Sequence changes in a minibinder against an NB-ARC domain-containing protein

Target, an NB-ARC domain-containing protein: MVLFDTGESVLRDEEFALWVRSRRAAALLTQEELAALAAVSVRTIRNLEAGRVGRAHTRRLVVTALADLPPQPPPAPAPNAVPAQLLPDVPAFTGRDTELRTLDDHLAAATAICLLSGPAGVGKTALAVHWGHRVRDVFPDGQLYADLRGSLPGAGPSTTDILAAFLRALGVPGNDMPQAPDERAARYRTLLAGRRVLVVLDDIASADQIRPLLPGTPRCPVLATGRGRLADLVARHGAHRIGLGPLPPGDALRLLRILVGDRVASDSHGATALAERCGRLPLPLRAAAEAALTHPTLPLSAVDVGLVAADARGAGPQG

Starting minibinder: MEEGLSPRERLRLRLREEAERIFEEYRREIKEYWKKKGYYNPEAFEEYMRQQRKKLDRGLAEL

Structure prediction before any mutation:
């Protein structure tokens, strides 16, 4: 029979194993962390906790580490950083009154997740950013933004890296950054509890991609954008989908009028034809307006939209 | 019920009770620290403590 002195009691070797496990658990330490504190191998800790006797010197190191545990470090203070991560608002934002009203209604109803869906070039990102600026005062604790690049498989940041960036924006210093992904997500939700932060997740590919980024409180709503319908996000997370189509004809012409000027009014048939050739999509319309300004004497019906189509095919962060 | 326990089972019970006492003191200390710094938010505090409780329970389940 081998007896072990813990400074509090004298234990048999079986009882010592239980004592080590219990004290480590109470200290909220992993076996790896205890091994580091005691200056022994992790295998040594595992062996002691399994009831193996080990060397007397090794047992004393472990007893000393557990008996004189350092005071728990003070928790990191709740961060007081107020992130302002929204992209700049697009100049001359036009239309989308119905969609803006729908977003406002969901904000008032505390809807946790809204999804803007639609094809490339339809202005999902511009709408999300514009609305985010519009409601800035509702979110005194700031805005978080991430581009997930879901339309470009393999090109986007990992969800774990996005969590690290969000934690930094919320004031978590690098030397206090959790390394495990589930610890980052838990810390993120903890920091957002009781706050009013708008979270914008741009160009998402799937519900699974963003699950760790969901705040867990309706006080921090998520506004997501994506090209797909994302049925899993709707079905499993209660997201409300807002589908974006082309601008109404009146709004498409109003955008052209703002960008091109009185020429739209004096050549209204040509402006209508140009808007329809652009598919009434904001990005193609802005490109067509630039082409029209380059050729001021050309009828608007004759403006070449071939460059517009090529840009739309390659459209990146605007889509 | 405790009178029917082996010495090993009585030690496990004592060690679990001690771990719970240490955790409750930690909870009190964190709450007072957050209040002293002006960061106390009940929802954030309870979520933080819920995560710490999971760590403790995982470690104690190995007893």
């Amino acid at each position: 029979m081998v007896l072990f002195d813990t400074g509090e009691s004298v234990l048999r070797d079986e009882e010592f194993a239980l004592w080590v496990r219990s004290r480590r658990a109470a200290a909220l330490l992993t076996q790896e962390e205890l091994a580091a504190l005691a200056a022994v191998s992790v295998r040594t800790i595992r062996n002691l906790e399994a009831g193996r006797v080990g060397r007397a010197h090794t047992r004393r190191l472990v007893v000393t580490a557990l008996a004189d545990l350092p005071p728990q470090p003070p928790p990191a203070p709740a961060p007081n950083a107020v992130p302002a991560q929204l992209l700049p608002d697009v100049p001359a934002f036009t239309g989308r009154d119905t969609e803006l009203r729908t977003l406002d209604d969901h904000l008032a109803a505390a809807t946790a997740i809204c999804l803007l869906s639609g094809p490339a070039g339809v202005g999902k990102t511009a709408l999300a950013v514009h609305w985010g600026h519009r409601v800035r005062d509702v979110f005194p604790d700031g805005q978080l933004y991430a581009d997930l690049r879901g339309s470009l498989p393999g090109a986007g940041p990992s969800t774990t890296d996005i969590l690290a960036a969000f934690l930094r924006a919320l004031g978590v210093p690098g030397n206090d950054m959790p390394q495990a992904p589930d610890e980052r997500a838990a810390r993120y939700r903890t920091l957002l509890a009781g706050r009013r932060v708008l979270v914008v997740l741009d160009d998402i590919a799937s519900a699974d991609q963003i699950r760790p980024l969901l705040p867990g409180t309706p006080r921090c709503p998520v506004l997501a954008t994506g090209r797909g319908r994302l049925a899993d996000l709707v079905a499993r997370h209660g997201a409300h989908r807002i589908g974006l189509g082309p601008l109404p004809p009146g709004d498409a012409l109003r955008l052209l009028r703002i960008l091109v000027g009185d020429r739209v009014a004096s050549d209204s048939h040509g402006a209508t034809a140009l808007a329809e050739r652009c598919g009434r999509l904001p990005l193609p319309l802005r490109a067509a307006a630039e082409a029209a300004l380059t050729h001021p004497t050309l009828p608007l019906s004759a403006v070449d939209v071939g460059l517009v189509a090529a840009d739309a095919r390659g459209a990146g962060p605007q889509g | 019920m405790e009178e029917g326990l082996s010495p090993r089972e009585r030690l496990r019970l004592r060690l679990r009770e001690e771990a719970e006492r240490i955790f409750e003191e930690y909870r009190r200390e964190i709450k007072e620290y957050w209040k002293k710094k002006g960061y106390y938010n009940p929802e954030a505090f309870e979520e933080y403590m819920r995560q710490q409780r999971k760590k403790l329970d995982r470690g104690l389940a190995e007893l």

All structures and binding outcomes here are computational predictions, and none has been measured.

Trial 1. With R8Y, L15M and K55E, predicted binding drops sharply relative to the starting design, which remains the template (the best design so far). In the template's first helix, R8 forms a salt bridge with target E14, and L15 sits against target L18, W19 and S22. Binder K55, on the second helix, grazes target L28. Flexible methionine may fit less snugly than leucine, but the variant cannot be placed reliably and no change is isolated.

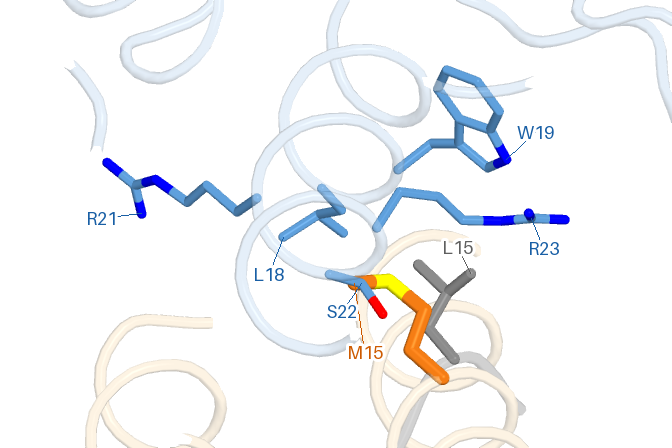
Binder L15M laid onto the template's pose, with the old side chain gray, the new one orange and target L18, W19 and R21 to R23 blue. The close-ups each come from a single predicted structure, whose polar contacts are dashed; some don't hold up in repeat predictions, and the text doesn't count them.

Trial 2. The variant E18R, Y39L, L63M has much lower predicted affinity than the template, and its position is uncertain. Binder E18 originally pairs with target R23, though it also lies near target E8, so arginine would trade one charge conflict for another. The other changes may disturb the packing of binder Y39 on target P77 and of binder L63 on target L18, R21 and S22.

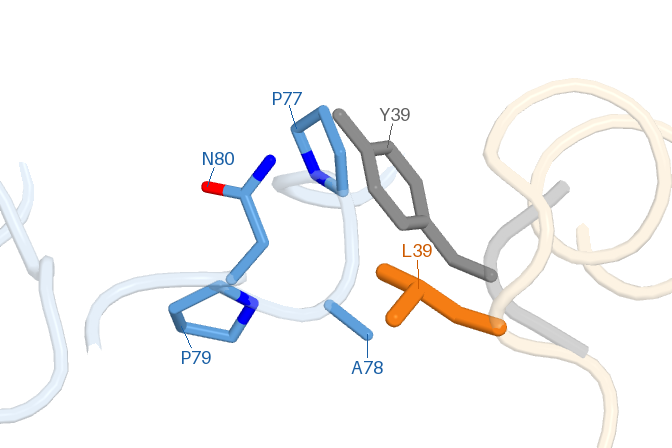
Binder Y39L laid onto the template's pose, with target P77 to N80.

Trial 3. By the model's reckoning, the L11F, E18R, G59A variant is a far weaker binder than the template. Binder L11 rests on target E15 and binder G59 just reaches target A25, so larger residues could crowd both sites. The salt bridge to target R23 is again removed. Without a dependable pose, these explanations cannot be separated.

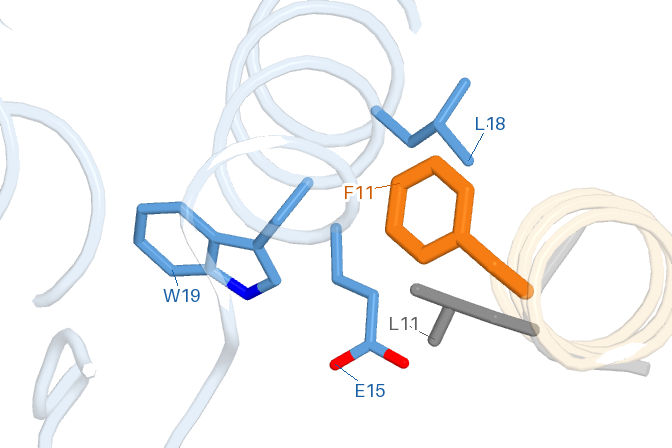
Binder L11F laid onto the template's pose, with target E15, L18 and W19.

Trial 4. With A19L, L56M and E62A, the modelled interaction is severely undermined, and no clear binding mode emerges. In the template, E62 makes a salt bridge to target R24 that alanine cannot, and L56 covers target A25. Binder A19 lightly touches target S22 and A26, where leucine may lack room. Removing the charge near target E49 evidently does not compensate.

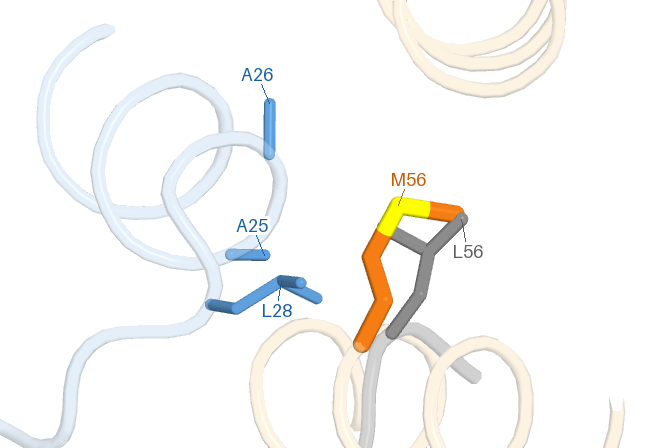
Binder L56M laid onto the template's pose, with target A25, A26 and L28.

Trial 5. With K54R, binding holds about steady in the model, and the template is kept. Neither residue at this second-helix position contacts the target consistently, and the positive charge is preserved. Binder F23 gains a contact with target L28 without evident benefit.

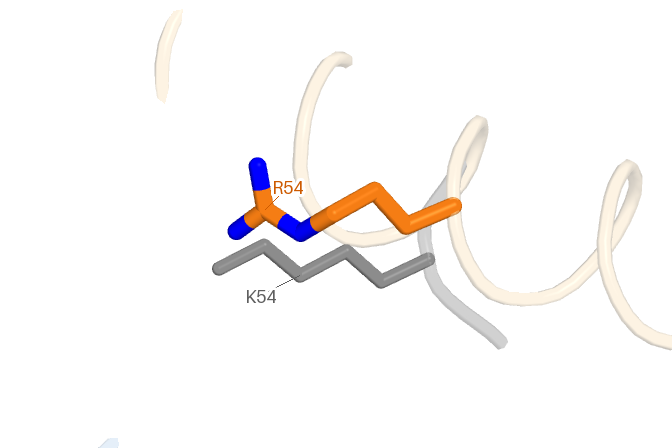
Binder K54R, with no target residue near enough to be drawn.

Trial 6. The variant L11Q, L15F, I30L has lower predicted affinity than the template. It puts a polar residue where binder L11 meets target E15, a bulky ring where binder L15 meets target L18, W19 and S22, and a differently branched side chain where binder I30 meets target P75. Any of these could loosen the packing, but the new contacts are too uncertain to say which.

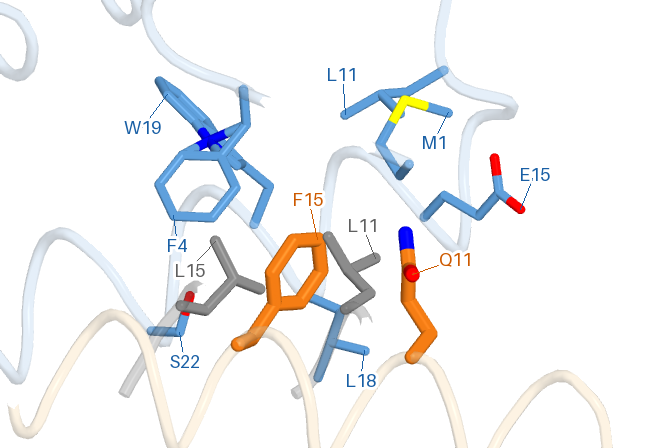
Binder L15F and L11Q, with target residues including E15, L18, W19 and S22.

Trial 7. By the model's reckoning, the A19N, I30F, K55S variant binds far more weakly than the template. Binder position 19 again grows beside target S22 and A26, phenylalanine adds bulk near target P75, and serine probably cannot reach target L28. Crowding is plausible, although there is no trustworthy pose to confirm it.

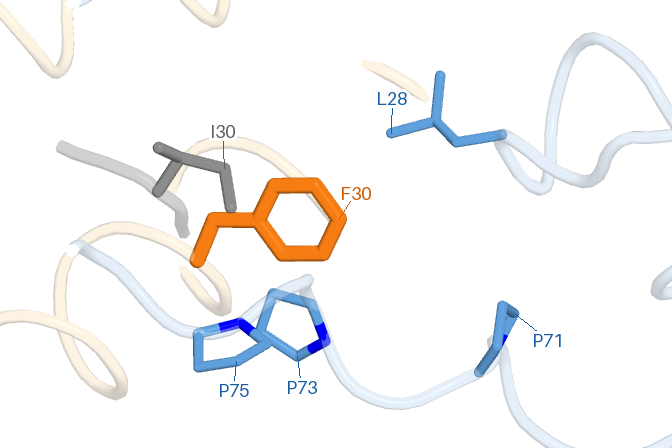
Binder I30F, with target L28, P71, P73 and P75.

Trial 8. With R8S, the predicted strength of the interaction is essentially undisturbed, and the template stays. Serine gives up the salt bridge with target E14 and the packing against target L18, keeping only a faint touch on E14. The bridge thus appears dispensable, as ion pairs exposed to water often are, and its loss alone is unlikely to explain trial 1.

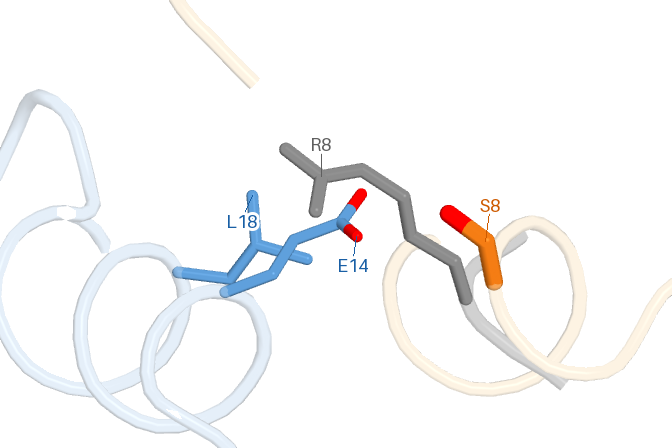
Binder R8S, with target E14 and L18.

Trial 9. With R8L, E29K and I30V, binding rises greatly in the model, and this variant becomes the template. Binder L8 loses the salt bridge but offers target L18 a nonpolar partner. Binder K29 brushes target P70 and P73, whereas E29 had no lasting contact, and V30 rests on target P73, whereas I30 met P75. The pose shifts, bringing binder F23, E25 and W34 against target L28, P70 and A76, respectively. Binder E18 no longer lies near the like charge of target E8, and binder Y39 leaves target P77. Better seating along the target's proline-rich loop may explain the gain, but no single change can be credited.

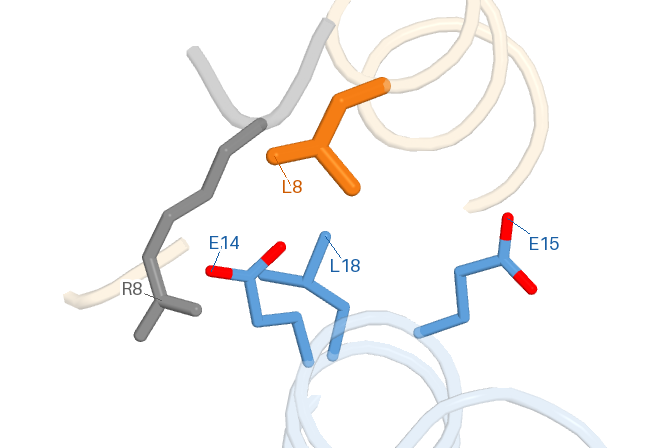
Binder R8L, with target E14, E15 and L18.

Trial 10. The variant I22L, E25D, N41P has lower predicted affinity than the new template. Binder I22 spans target A26, L69 and P70, whereas L22 meets only R23 and A26 on the target helix. The shorter D25 loses target P70, and P41 loses a marginal contact with target N80. Binder W34 gains a hydrogen bond to the target P74 backbone and Y39 regains target P77, but these apparently do not offset the looser hold on L69 and P70.

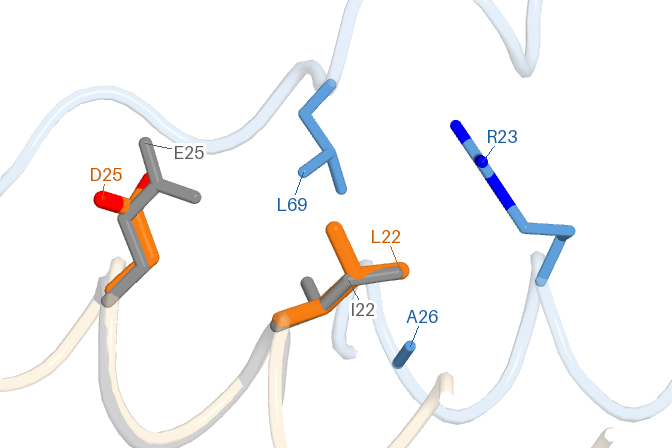
Binder I22L and E25D, with the template laid onto the new pose beside target R23, A26 and L69.

Trial 11. By the model's reckoning, the K29H, G59S, E62G variant is a much weaker binder than the template, with no reliable placement. Binder K29 and G59 make only glancing contacts, with the target's proline-rich loop and A25 respectively. Glycine at 62 removes the salt bridge to target R24 and may fray the helix end. Enlarging G59 echoes trial 3 and losing E62 echoes trial 4, though neither is tested alone.

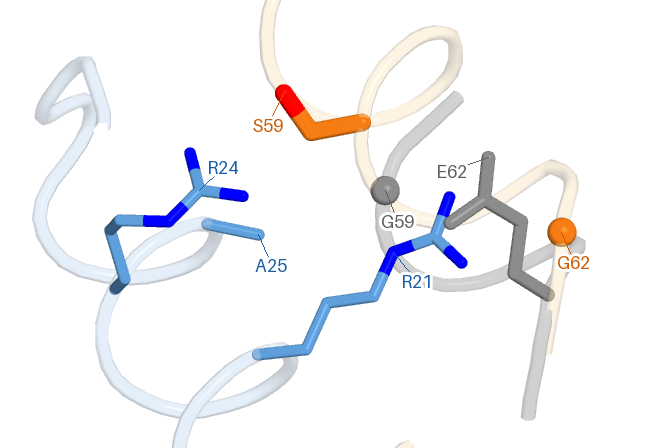
Binder E62G and G59S, with target R21, R24 and A25.

Trial 12. Due to N41S, the modelled interaction is undermined. N41, in the loop between the binder's helices, only skims target N80, and serine makes no stable contact. Farther away, binder I22 loses target L69 and binder E25 loses target P70. Asparagine may therefore help position the binder indirectly, which would also fit the result with proline in trial 10.

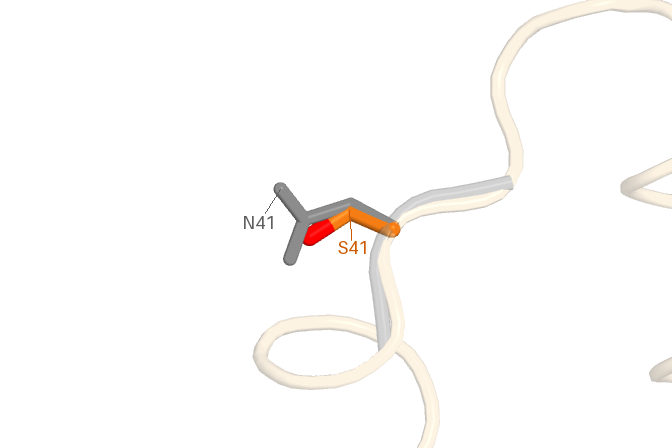
Binder N41S, with the template laid onto the new pose and no target residue near enough to be drawn.

Trial 13. With K37A, predicted binding rises sharply, and the variant becomes the template. K37, late in the binder's first helix, has no persistent contact, and alanine only just reaches target A76. Nearby, binder Y33 gains target P74, while W34 settles against target P75 and hydrogen-bonds to the P74 backbone. Binder L15 loses its backbone hydrogen bond to target S22. A small, helix-favoring residue probably lets the aromatic rings lie closer to the prolines. The W34 hydrogen bond does not guarantee a gain, since it also appears in trial 10.

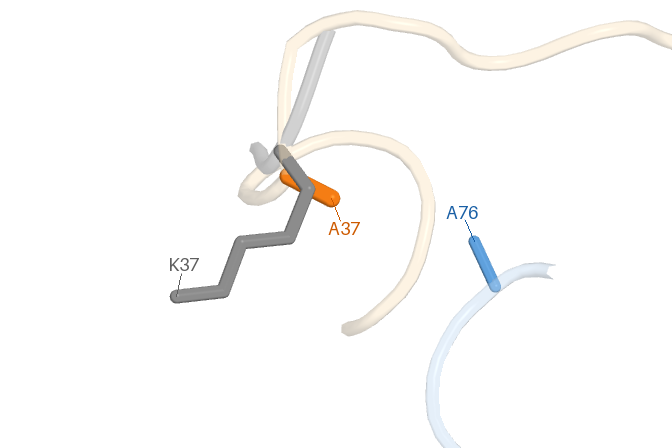
Binder K37A, with target A76.

Trial 14. The variant L15Y, L56N, L60W has far lower predicted affinity than the template and cannot be positioned with confidence. Binder L15 fits against target L18, W19 and S22, while L56 and L60 both rest on target A25. Large aromatic rings may push the helices apart, and asparagine is a poor match for alanine's methyl group, but the individual effects are unknown.

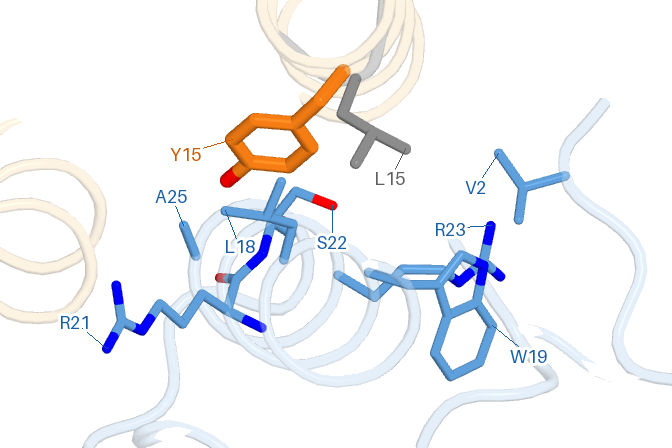
Binder L15Y laid onto the template's pose, with target residues including L18, W19, S22 and A25.

Trial 15. By the model's reckoning, the E25W variant is a far weaker binder than the template. Tryptophan contacts target P70 just as glutamate does. Binder Y26 gains target P73 and L15 recovers its hydrogen bond to target S22, while binder I22 loses target L69. That loss also occurs in trials 10 and 12, but the contacts do not readily explain so large a drop.

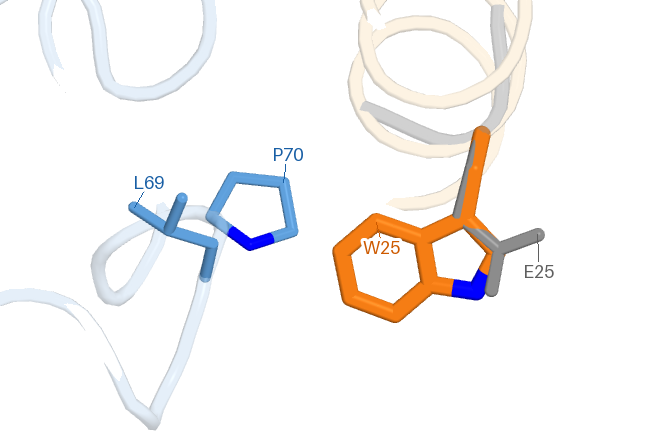
Binder E25W, with the template laid onto the new pose beside target L69 and P70.

The best design overall comes from trial 13. It carries R8L, E29K, I30V and K37A, has a confidently modelled interface, and is predicted to bind far better than the starting design.

Final sequence: MEEGLSPLERLRLRLREEAERIFEEYRRKVKEYWKKAGYYNPEAFEEYMRQQRKKLDRGLAEL

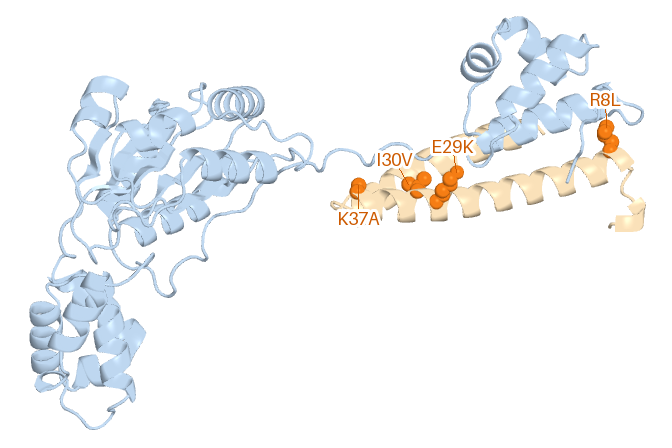
The final complex, with the target pale blue, the binder pale orange and the side chains that differ from the start as orange spheres.

The predictions favor a binder that covers both the target's helix from E15 to A26 and its proline-rich loop from L69 to P79. Against the helix, they favor medium-sized aliphatic side chains: binder L8, L15 and L63 around target L18, binder L11 on target E15, and binder L56 and L60 on target A25. Binder E62 adds an acidic partner for target R24. Binder I22 links target A26 to L69 and P70, while binder F23, Y26, Q52 and K55 surround target L28.

Along the loop, the predictions favor aromatic rings against the prolines, supplied by binder Y26, Y33, W34, Y39 and Y48, with a compact valine at 30 and a small alanine at 37. Single changes argue against lysine at binder position 37, tryptophan at 25 and serine at 41, whereas serine at 8 and arginine at 54 are tolerated. Combined changes suggest, less firmly, avoiding larger residues at binder positions 15, 19 and 59, a reversed charge at 18, and loss of the acid at 62.